# A nanobody on an ArsR-family regulator: loops against a strand and a turn

## The starting design and how it sits

The target is a DNA-binding transcriptional regulator of the ArsR family from *Microlunatus soli*; the sequence used may be one domain of it.

Target sequence: MTPAVADESASLARLARALSDPVRLRMLVALSESPAYPSDLADALKVSPSNMLDHLRHLRECGLVESVPGGVGSFVRLADLHLVTAVEELRNSAAFAVTTRNARSGDRPAGIADESVILAGSCG

The binder is a nanobody, numbered sequentially along the chain shown.

Starting design: QVQLVQSGGGLVQAGGSLRLSCAASVRLSRLELIGWYRQAPGKQRELVADIVGPSSTGYADSGKGRFTISRDNAKNTVYLQMNRLKPEDTAVYYCHARIMYDDDEEAWGQGTQVTVSS

In silico complex, binder last:
């Protein structure tokens, strides 16, 4: 395995671990739509301020979010525009897969969305 | 290049209200941050209020509770509603914006004078 492939695999694993946490997944989705001050992000996701700061620290350490100076303090955004696009495309792929399975299956609750092995969330 | 065109401002009696407008030459969704600064004679430019994304707002203490920032995506315009104005709010007010993920791209409006008489 070349060094470049090993680095990419580690980066993808960090993203996958963040996506598997329900709160951090919602944070990544929210931040893919827009940046925000941490207090507003906490309010929107109904997470305590201290819990939000812990999640933000984790995502920052993983290189997935960054703090940017604003007027009254720092707001947060996804670390990279490519990451914005990647989260968007993962959401589109998950929505398409659910729609396609529902259209082809008579059993709506069953299937890939409940037992997903892809990067979009916890498999439980 | 983003262009910001300001309107509003002028002379008002203490206790009065003004609404400042800032129209952007691009969709507001392309802006990471847009807001209002002010500069009184002999002072440094200081934040009044900003909005990050569609609804995340920050306010400086000097106008908190009296000023409200809002945006209208259809008009590509950001507003600063200033109520209960005081003579110390007298300054030139500047609209400011930064483009998402472009640390070098920022824009300033032309400035508008707000004068609050006692």
């Amino acid at each position: 395995m070349t060094p470049a492939v090993a680095d990419e695999s580690a980066s993808l694993a960090r993203l996958a671990r963040a996506l598997s946490d329900p709160v951090r997944l919602r944070m990544l989705v929210a931040l893919s739509e827009s940046p925000a001050y941490p207090s507003d992000l906490a309010d929107a996701l109904k997470v305590s301020p201290s819990n939000m700061l812990d999640h933000l620290r984790h995502l920052r350490e993983c290189g997935l979010v960054e703090s940017v100076p604003g007027g009254v303090g720092s707001f947060v955004r996804l670390a990279d525009l490519h990451l914005v696009t990647a989260v968007e495309e993962l959401r589109n792929s998950a929505a398409f897969a659910v729609t396609t399975r529902n259209a082809r299956s008579g059993d709506r609750p069953a299937g890939i969305a409940d037992e997903s092995v892809i990067l979009a969330g916890s498999c439980g | 290049q983003v262009q910001l065109v300001q309107s509003g401002g002028g002379l008002v009696q203490a206790g009065g209200s003004l609404r400042l407008s800032c129209a952007a030459s691009v969709r507001l969704s392309r802006l990471e941050l847009i807001g209002w600064y002010r500069q009184a004679p002999g002072k440094q430019r200081e934040l009044v209020a900003d909005i990050v994304g569609p609804s995340s707002t920050g306010y400086a203490d000097s106008g908190k509770g009296r000023f409200t920032i809002s945006r209208d995506n259809a008009k590509n315009t950001v507003y600063l509603q200033m109520n209960r104005l005081k003579p110390e709010d007298t300054a030139v007010y500047y609209c400011h914006a930064r483009i998402m993920y472009d640390d070098d791209e920022e824009a300033w409006g032309q400035g508008t004078q707000v004068t609050v008489s006692s």

Every structure and every outcome below was computed; nothing was measured in a laboratory.

In the starting model, all three binder loops met the target. CDR1 lay over a target strand, with L33 and E32 packed on F75 and E32 also salt-bridged to R77. CDR2 ran along the turn from S34 to Y37 and on to D40 in the next helix, while D50 reached Y37 and G71. Framework residue L47 packed on G71 and V72. CDR3 covered the far end of the strand, where Y101 met R77, L78, D80, L81 and V84, and D103 paired with R77.

This design was the first baseline. Each trial changed the current baseline, and a change was kept only if the prediction improved.

## CDR3 tip and CDR1 flank

**Trial 1** tested Y101->K in CDR3. Y101 packed on target residues R77, L78, D80, L81 and V84, and its side chain hydrogen-bonded to the backbone of L78. Think of Y101->K as a large predicted downgrade to binding; the baseline stayed. K101 held no steady contact with the target, and the D103 salt bridge to R77 disappeared too. A likely reason is that lysine lacks the aromatic ring and brings a positive charge close to R77, which is also positive.

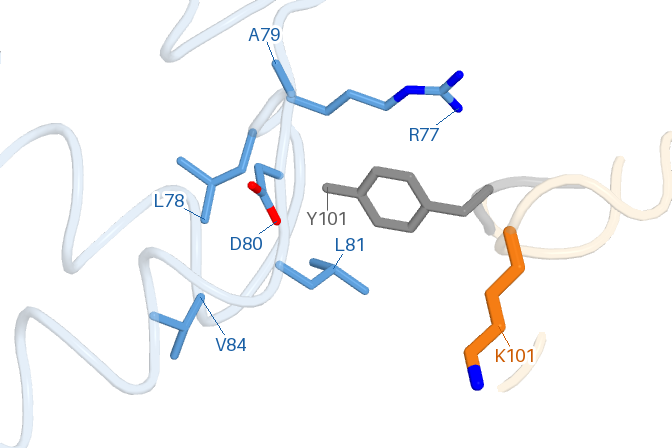
Y101->K in close-up, with the old side chain gray, the new one orange and target residues including R77, L78, L81 and V84 blue. Each close-up shows one of several predicted models, with close polar atoms joined by dashes; the text goes by what most predictions agree on, which may be fewer bonds.

**Trial 2** tested E32->D in CDR1, a shorter side chain with the same charge. E32 packed on F75 and R77 and formed a salt bridge with R77. Compared with the baseline, E32->D was predicted to preserve affinity for the target, so the starting design was retained. D32 kept all of those contacts, although P54 in CDR2 lost its packing on S34. The shared negative charge probably accounts for the similar result.

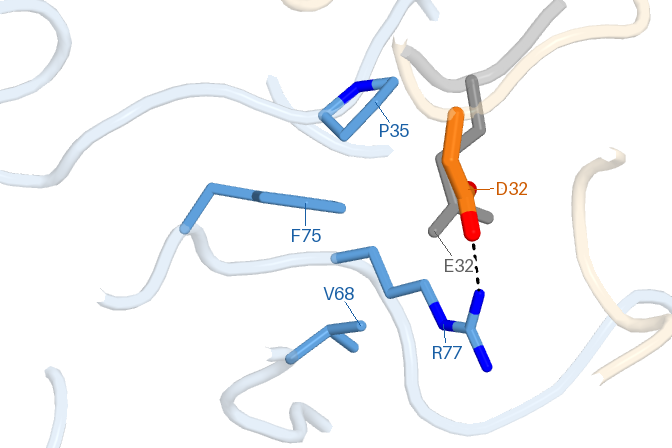
E32->D in close-up, with target residues P35, V68, F75 and R77.

**Trial 3** combined L33->V in CDR1 with G53->M in CDR2. L33 packed on F75, while G53 only grazed S34 and P35. The pair probably impaired binding, by a wide predicted margin, and was dropped. The model gave no reliable placement for either new residue, so the contacts cannot explain the loss. Nor can it be assigned to the smaller side chain at 33 or the much larger one at 53.

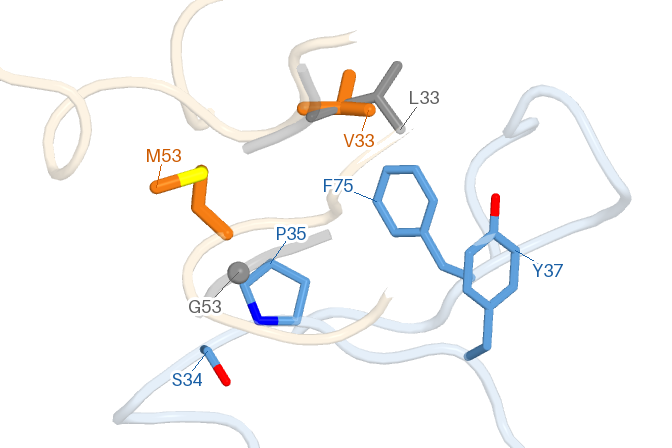
L33->V and G53->M in close-up, with target residues S34, P35, Y37 and F75.

## CDR2 along the turn, and the outer end of CDR1

**Trial 4** combined S56->L in CDR2 with Y101->N in CDR3. S56 packed on A36 and D40, and its side chain hydrogen-bonded to D40 and to the backbone of Y37. Y101 still had the broad contacts described in trial 1. Against the baseline, this variant lost heavily on predicted affinity, and neither change was kept. Again the model could not place the new residues with confidence. Leucine cannot make the hydrogen bonds of serine, and asparagine has no aromatic ring; either could have contributed, but the trial does not separate them.

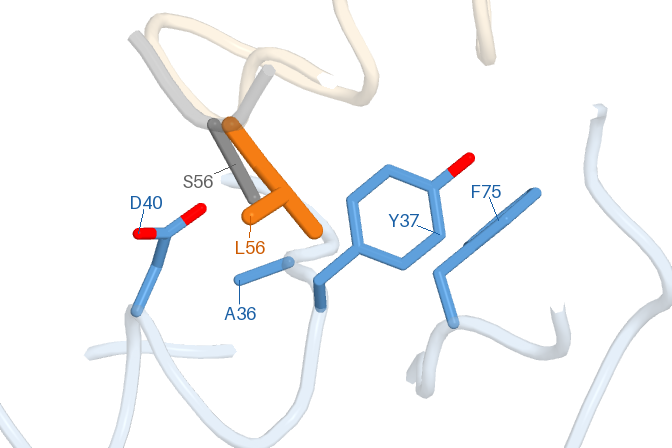
S56->L laid onto the earlier design's pose, with target residues A36, Y37, D40 and F75.

**Trial 5** tested G53->A in CDR2, adding a single methyl group where glycine lightly touched S34 and P35. Grafting G53->A onto the baseline was predicted to loosen its grip on the target, and glycine stayed. A53 gained a hydrogen bond from its own backbone to S34, but E32 stopped packing on R77. The added bulk may have cost more than the new bond returned, though the contacts do not settle it.

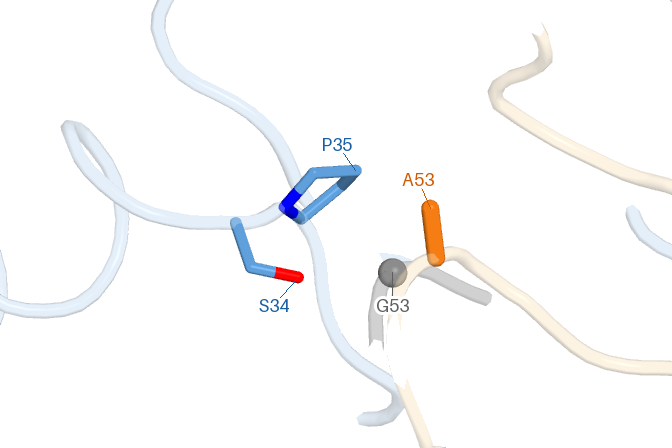
G53->A in close-up, with target residues S34 and P35.

**Trial 6** tested L31->H in CDR1. L31 had no steady contact with the target. With L31->H applied to the binder, binding was expected to go up, and the change became part of the baseline. The H31 side chain hydrogen-bonded to the backbone of S32 and packed on S34, P35 and V84. Nearby, M100 in CDR3 now packed on F75 and R77, while E32 gave up its packing and its salt bridge. Histidine can both pack and hydrogen-bond, which probably suits this mixed surface better than leucine.

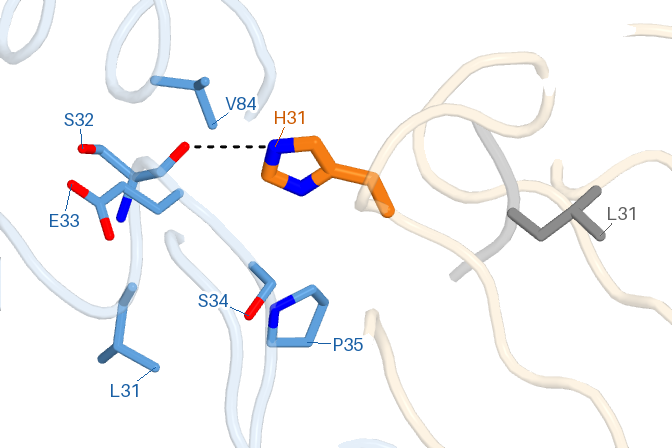
L31->H with the old binder laid onto the new pose, with target residues including S32, E33, S34, P35 and V84.

## CDR2 over the turn, and a CDR3 acid

**Trial 7** combined V52->W in CDR2 with D104->Q in CDR3. V52 packed on P35, A36, Y37 and F75, and D104 formed a salt bridge with R77. Think of V52->W plus D104->Q as another large predicted downgrade to binding; the L31->H design remained the baseline. W52 touched only P35 and F75, and Q104 had no steady contact. R30 gained packing on E33, but H31 lost its hydrogen bond to S32 and its packing on S34 and P35. Tryptophan may be too large here, and glutamine has no charge to offer R77, but the two effects were not tested apart.

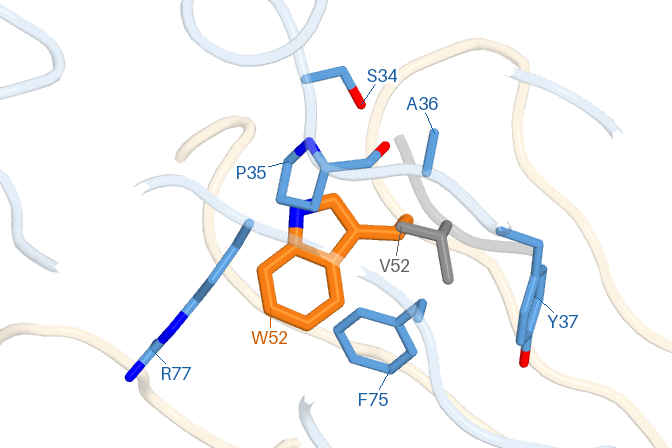
V52->W in close-up, with target residues including P35, A36, Y37, F75 and R77.

**Trial 8** tested S56->A alone. S56 still packed on A36 and D40 and hydrogen-bonded to D40 and the Y37 backbone. Compared with the baseline, S56->A was predicted to reduce affinity for the target sharply, so serine stayed. A56 merely brushed Y37, H31 lost its packing on S34 and P35, and V52 lost Y37. The simplest inference is that the serine hydroxyl matters, since alanine is close in size but cannot form those bonds.

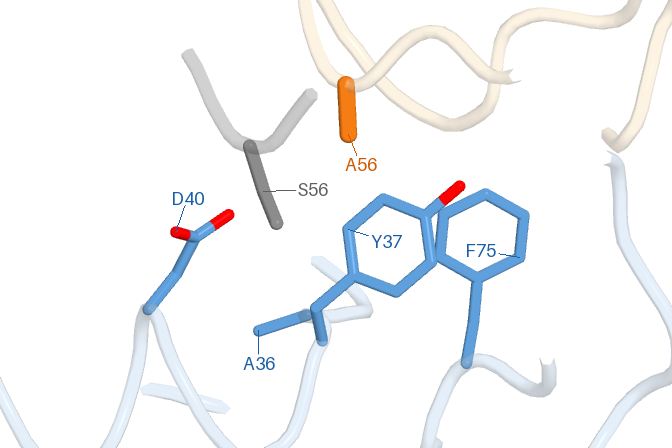
S56->A in close-up, with target residues A36, Y37, D40 and F75.

**Trial 9** tested T57->R, next door in CDR2. T57 met the target through a hydrogen bond from its own backbone to D40. T57->R probably impaired binding, and threonine was kept. R57 preserved the backbone bond, and the only listed loss was H31 packing on S34. The contacts therefore explain little of the result; the long arginine side chain simply added no recorded contact with D40 or its neighbors.

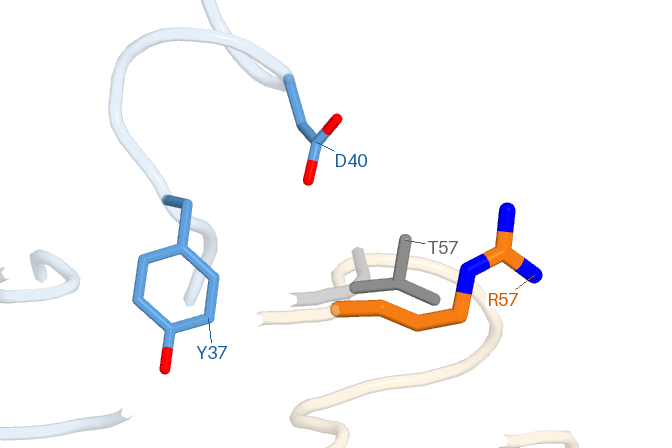
T57->R in close-up, with target residues Y37 and D40.

**Trial 10** combined D50->S with S56->T, both in CDR2. The D50 side chain hydrogen-bonded to Y37 and to the backbone of G71; S56 had its usual bonds to D40 and Y37. Against the baseline, the D50->S, S56->T variant lost on predicted affinity and was set aside. S50 only skimmed Y37, G71 and V72, and T56 packed on Y37 without the earlier hydrogen bonds. L33 gained G70 and M100 gained P35, while H31 lost S32, S34 and P35. The missing polar contacts are a plausible cause, but the share owed to each change is unknown.

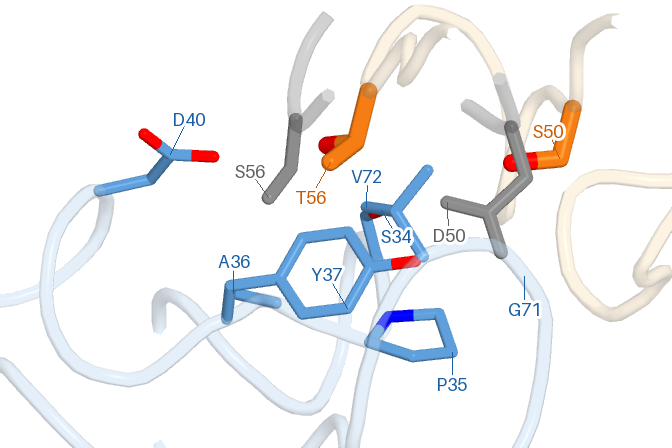
D50->S and S56->T in close-up, with target residues including Y37, D40, G71 and V72.

## The start of CDR1 and the end of CDR2

**Trial 11** tested R30->G in CDR1. The R30 side chain hydrogen-bonded to the backbone of E33. Grafting R30->G onto the baseline was predicted to improve its grip on the target, and the change was carried forward with L31->H. G30 made only light contact with E33, S34 and P35. The contacts do not explain this gain, because the visible change was a lost hydrogen bond.

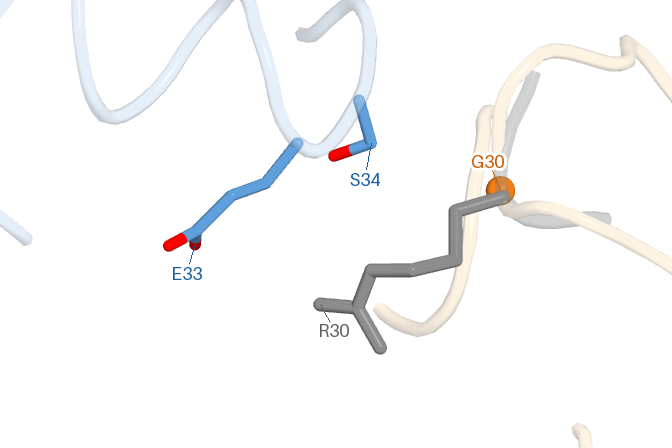
R30->G in close-up, with target residues E33 and S34.

**Trial 12** tested G58->N in CDR2. G58 lay lightly against Y37 and V72. With G58->N applied to the binder, binding was expected to go down steeply, and glycine was retained. Yet N58 packed on both residues and hydrogen-bonded to the backbone of V72. Added contacts did not bring a better prediction; the larger side chain may crowd this spot, but the contact record does not show why.

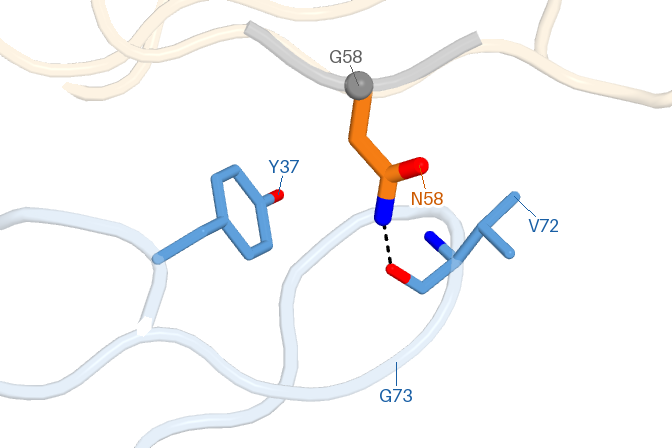
G58->N in close-up, with target residues Y37, V72 and G73.

## CDR3 tip and the base of CDR2

**Trial 13** returned to CDR3 with Y101->L. Y101 still spanned R77, L78, D80, L81 and V84 and hydrogen-bonded to the L78 backbone. Think of Y101->L as a predicted downgrade to binding; tyrosine stayed. L101 packed on L81 alone, and H31 lost its packing on V84. Leucine is oily enough for L81 but lacks both the ring and the hydroxyl, which probably explains the narrower contact.

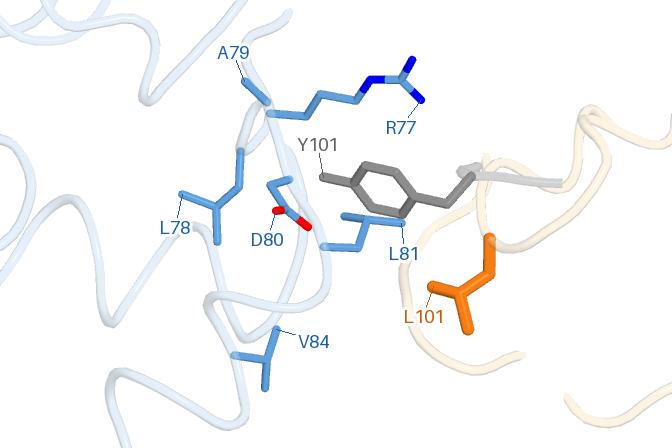
Y101->L in close-up, with target residues including R77, L78, D80, L81 and V84.

**Trial 14** tested D50->F in CDR2. D50 was hydrogen-bonded to Y37 and to the backbone of G71. Compared with the baseline, D50->F was predicted to reduce affinity for the target, and aspartate was kept. F50 packed on Y37, G71 and V72 but could not replace the hydrogen bonds. L33 moved its packing from F75 to G70, and S56 lost its packing on A36 and D40. The swap of a small acid for a large aromatic ring probably disturbed these neighbors.

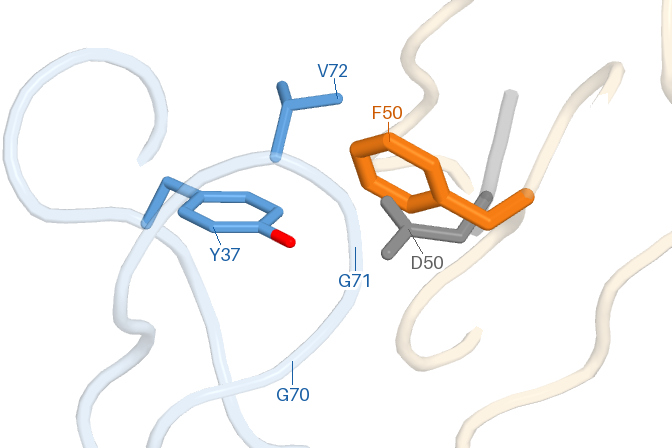
D50->F in close-up, with target residues Y37, G70, G71 and V72.

**Trial 15** combined D50->Y with M100->L in CDR3. D50 had the same two hydrogen bonds, and M100 packed on F75 and R77. The pair probably impaired binding, and the baseline stood. Y50 packed on Y37 and G71 and hydrogen-bonded to the V72 backbone; L100 packed on P35 and F75 but left R77; L33 gained G70. A hydroxyl on the ring did not rescue a large residue at 50 in this pairing, though M100->L may have contributed to the loss.

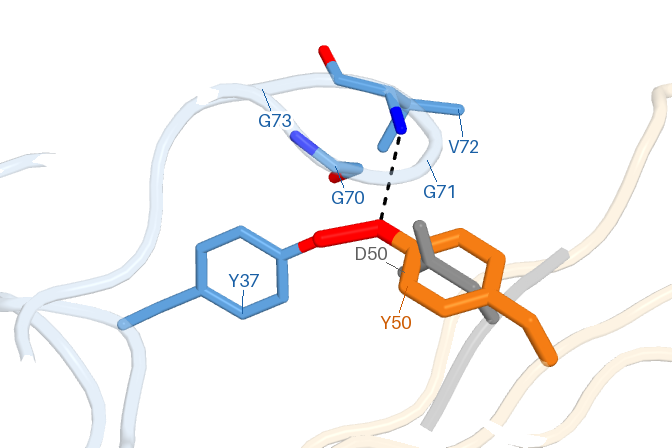
D50->Y in close-up, with target residues Y37, G70, G71, V72 and G73.

## Where CDR1 and CDR3 meet over the strand

**Trial 16** combined L33->H in CDR1 with M100->Q in CDR3. L33 packed on F75, and M100 on F75 and R77. Against the baseline, the L33->H, M100->Q variant won on predicted affinity, and both changes were carried forward. H33 kept F75; Q100 kept F75 and added a hydrogen bond to R77. D50 switched its backbone partner from G71 to V72 and packed there, while R98 lost its bond to the P69 backbone. Polar side chains that still cover F75 may suit the strand better, but the credit belongs to the pair.

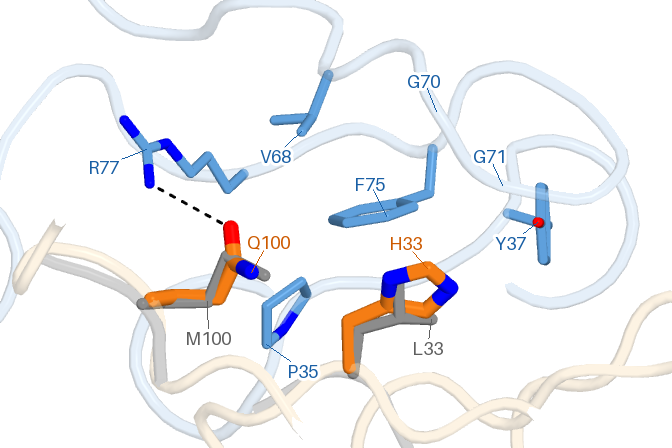
L33->H and M100->Q in close-up, with target residues including Y37, G71, F75 and R77.

**Trial 17** combined D50->N with G58->N in CDR2. D50 now hydrogen-bonded to Y37 and the V72 backbone and packed on both residues; G58 only grazed them. Grafting this pair onto the baseline was predicted to loosen its grip on the target severely, so both original residues stayed. Neither asparagine could be placed reliably. G58->N had already fared very poorly alone, so the effect of removing the charge at 50 remains unclear.

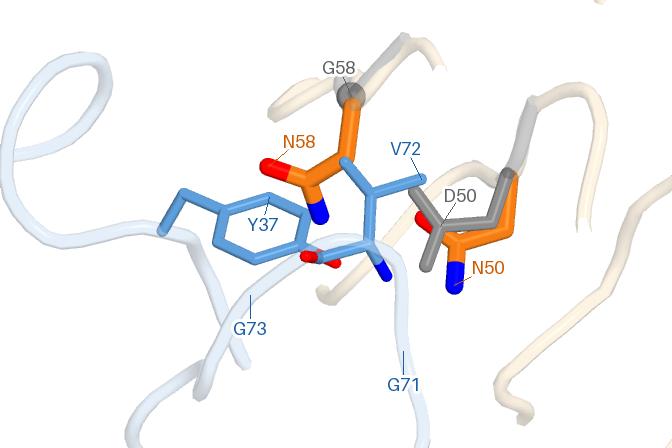
D50->N and G58->N laid onto the earlier design's pose, with target residues Y37, G71, V72 and G73.

**Trial 18** tested S56->N. S56 packed on A36 and D40 and hydrogen-bonded to D40 and the Y37 backbone. With S56->N applied to the binder, binding was expected to go down by a large margin, and serine was retained. N56 made only glancing contact with S34, P35, Y37 and D40. D50 regained the G71 backbone but lost its packing on Y37, H31 lost its bond to the E33 backbone, and L47 lost V72. Asparagine is polar too, so polarity alone seems insufficient; its larger size is a likely problem.

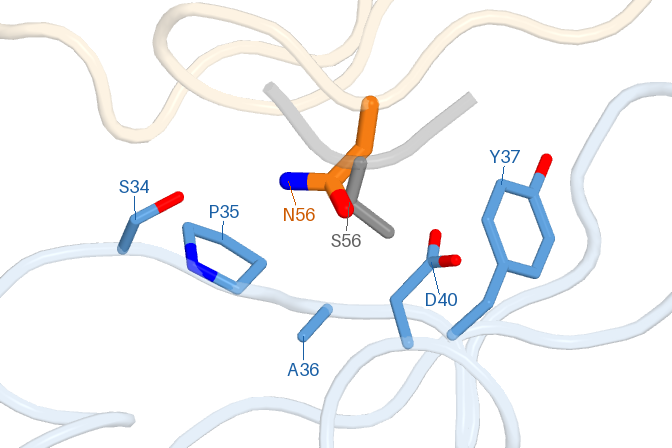
S56->N in close-up, with target residues S34, P35, A36, Y37 and D40.

The overall best was therefore the design from trial 16, carrying R30->G, L31->H, L33->H and M100->Q. It was predicted to bind far better than the starting design, and its modelled interface was confident.

Final design: QVQLVQSGGGLVQAGGSLRLSCAASVRLSGHEHIGWYRQAPGKQRELVADIVGPSSTGYADSGKGRFTISRDNAKNTVYLQMNRLKPEDTAVYYCHARIQYDDDEEAWGQGTQVTVSS

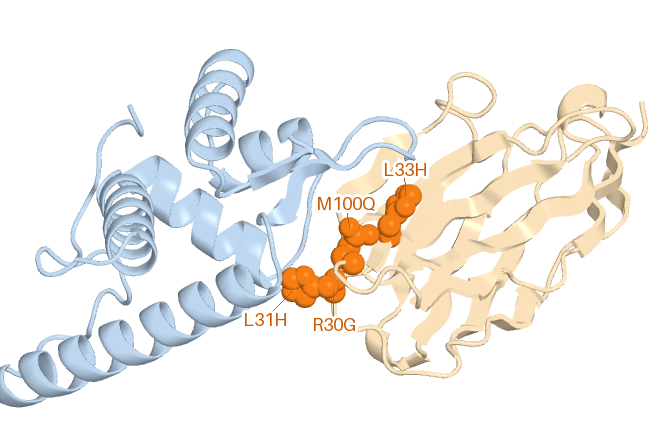
The whole final complex, with the target pale blue, the binder pale orange and the side chains that differ from the start shown as orange spheres.

## What this target wants from a binder

At the turn from S34 to Y37 and at D40, the predictions favor a small hydroxyl side chain at binder position 56. Serine outperformed alanine and asparagine tested alone, and the pairs containing threonine or leucine also fell short. Glycine is favored at 53 and 58: alanine at 53 and asparagine at 58 each did worse alone. Threonine is favored over arginine at 57, for reasons the contacts leave open. V52 fits between P35, Y37 and F75; tryptophan there failed only in company with D104->Q.

Around Y37 and V72, the predictions favor aspartate at 50. Phenylalanine did worse alone, while serine, tyrosine and asparagine did worse in pairs, so their individual costs are less certain.

Across R77, L78, L81 and V84, tyrosine at 101 is favored for combining an aromatic ring with a hydrogen bond. Lysine and leucine each did worse alone, and asparagine did worse in a pair.

Over F75 and R77, the predictions favor histidine at 33 with glutamine at 100, as a pair. Histidine at 31 is favored for reaching the S32 and E33 backbone while packing on P35 and V84. Glycine at 30 is favored over arginine without a clear contact-based reason. An acid at 32 can pair with R77, but the final model does not rely on it.

The broader lesson is to avoid bulk along CDR2 and to avoid judging a change by added contacts alone: G58->N gained several and was still predicted to bind far worse.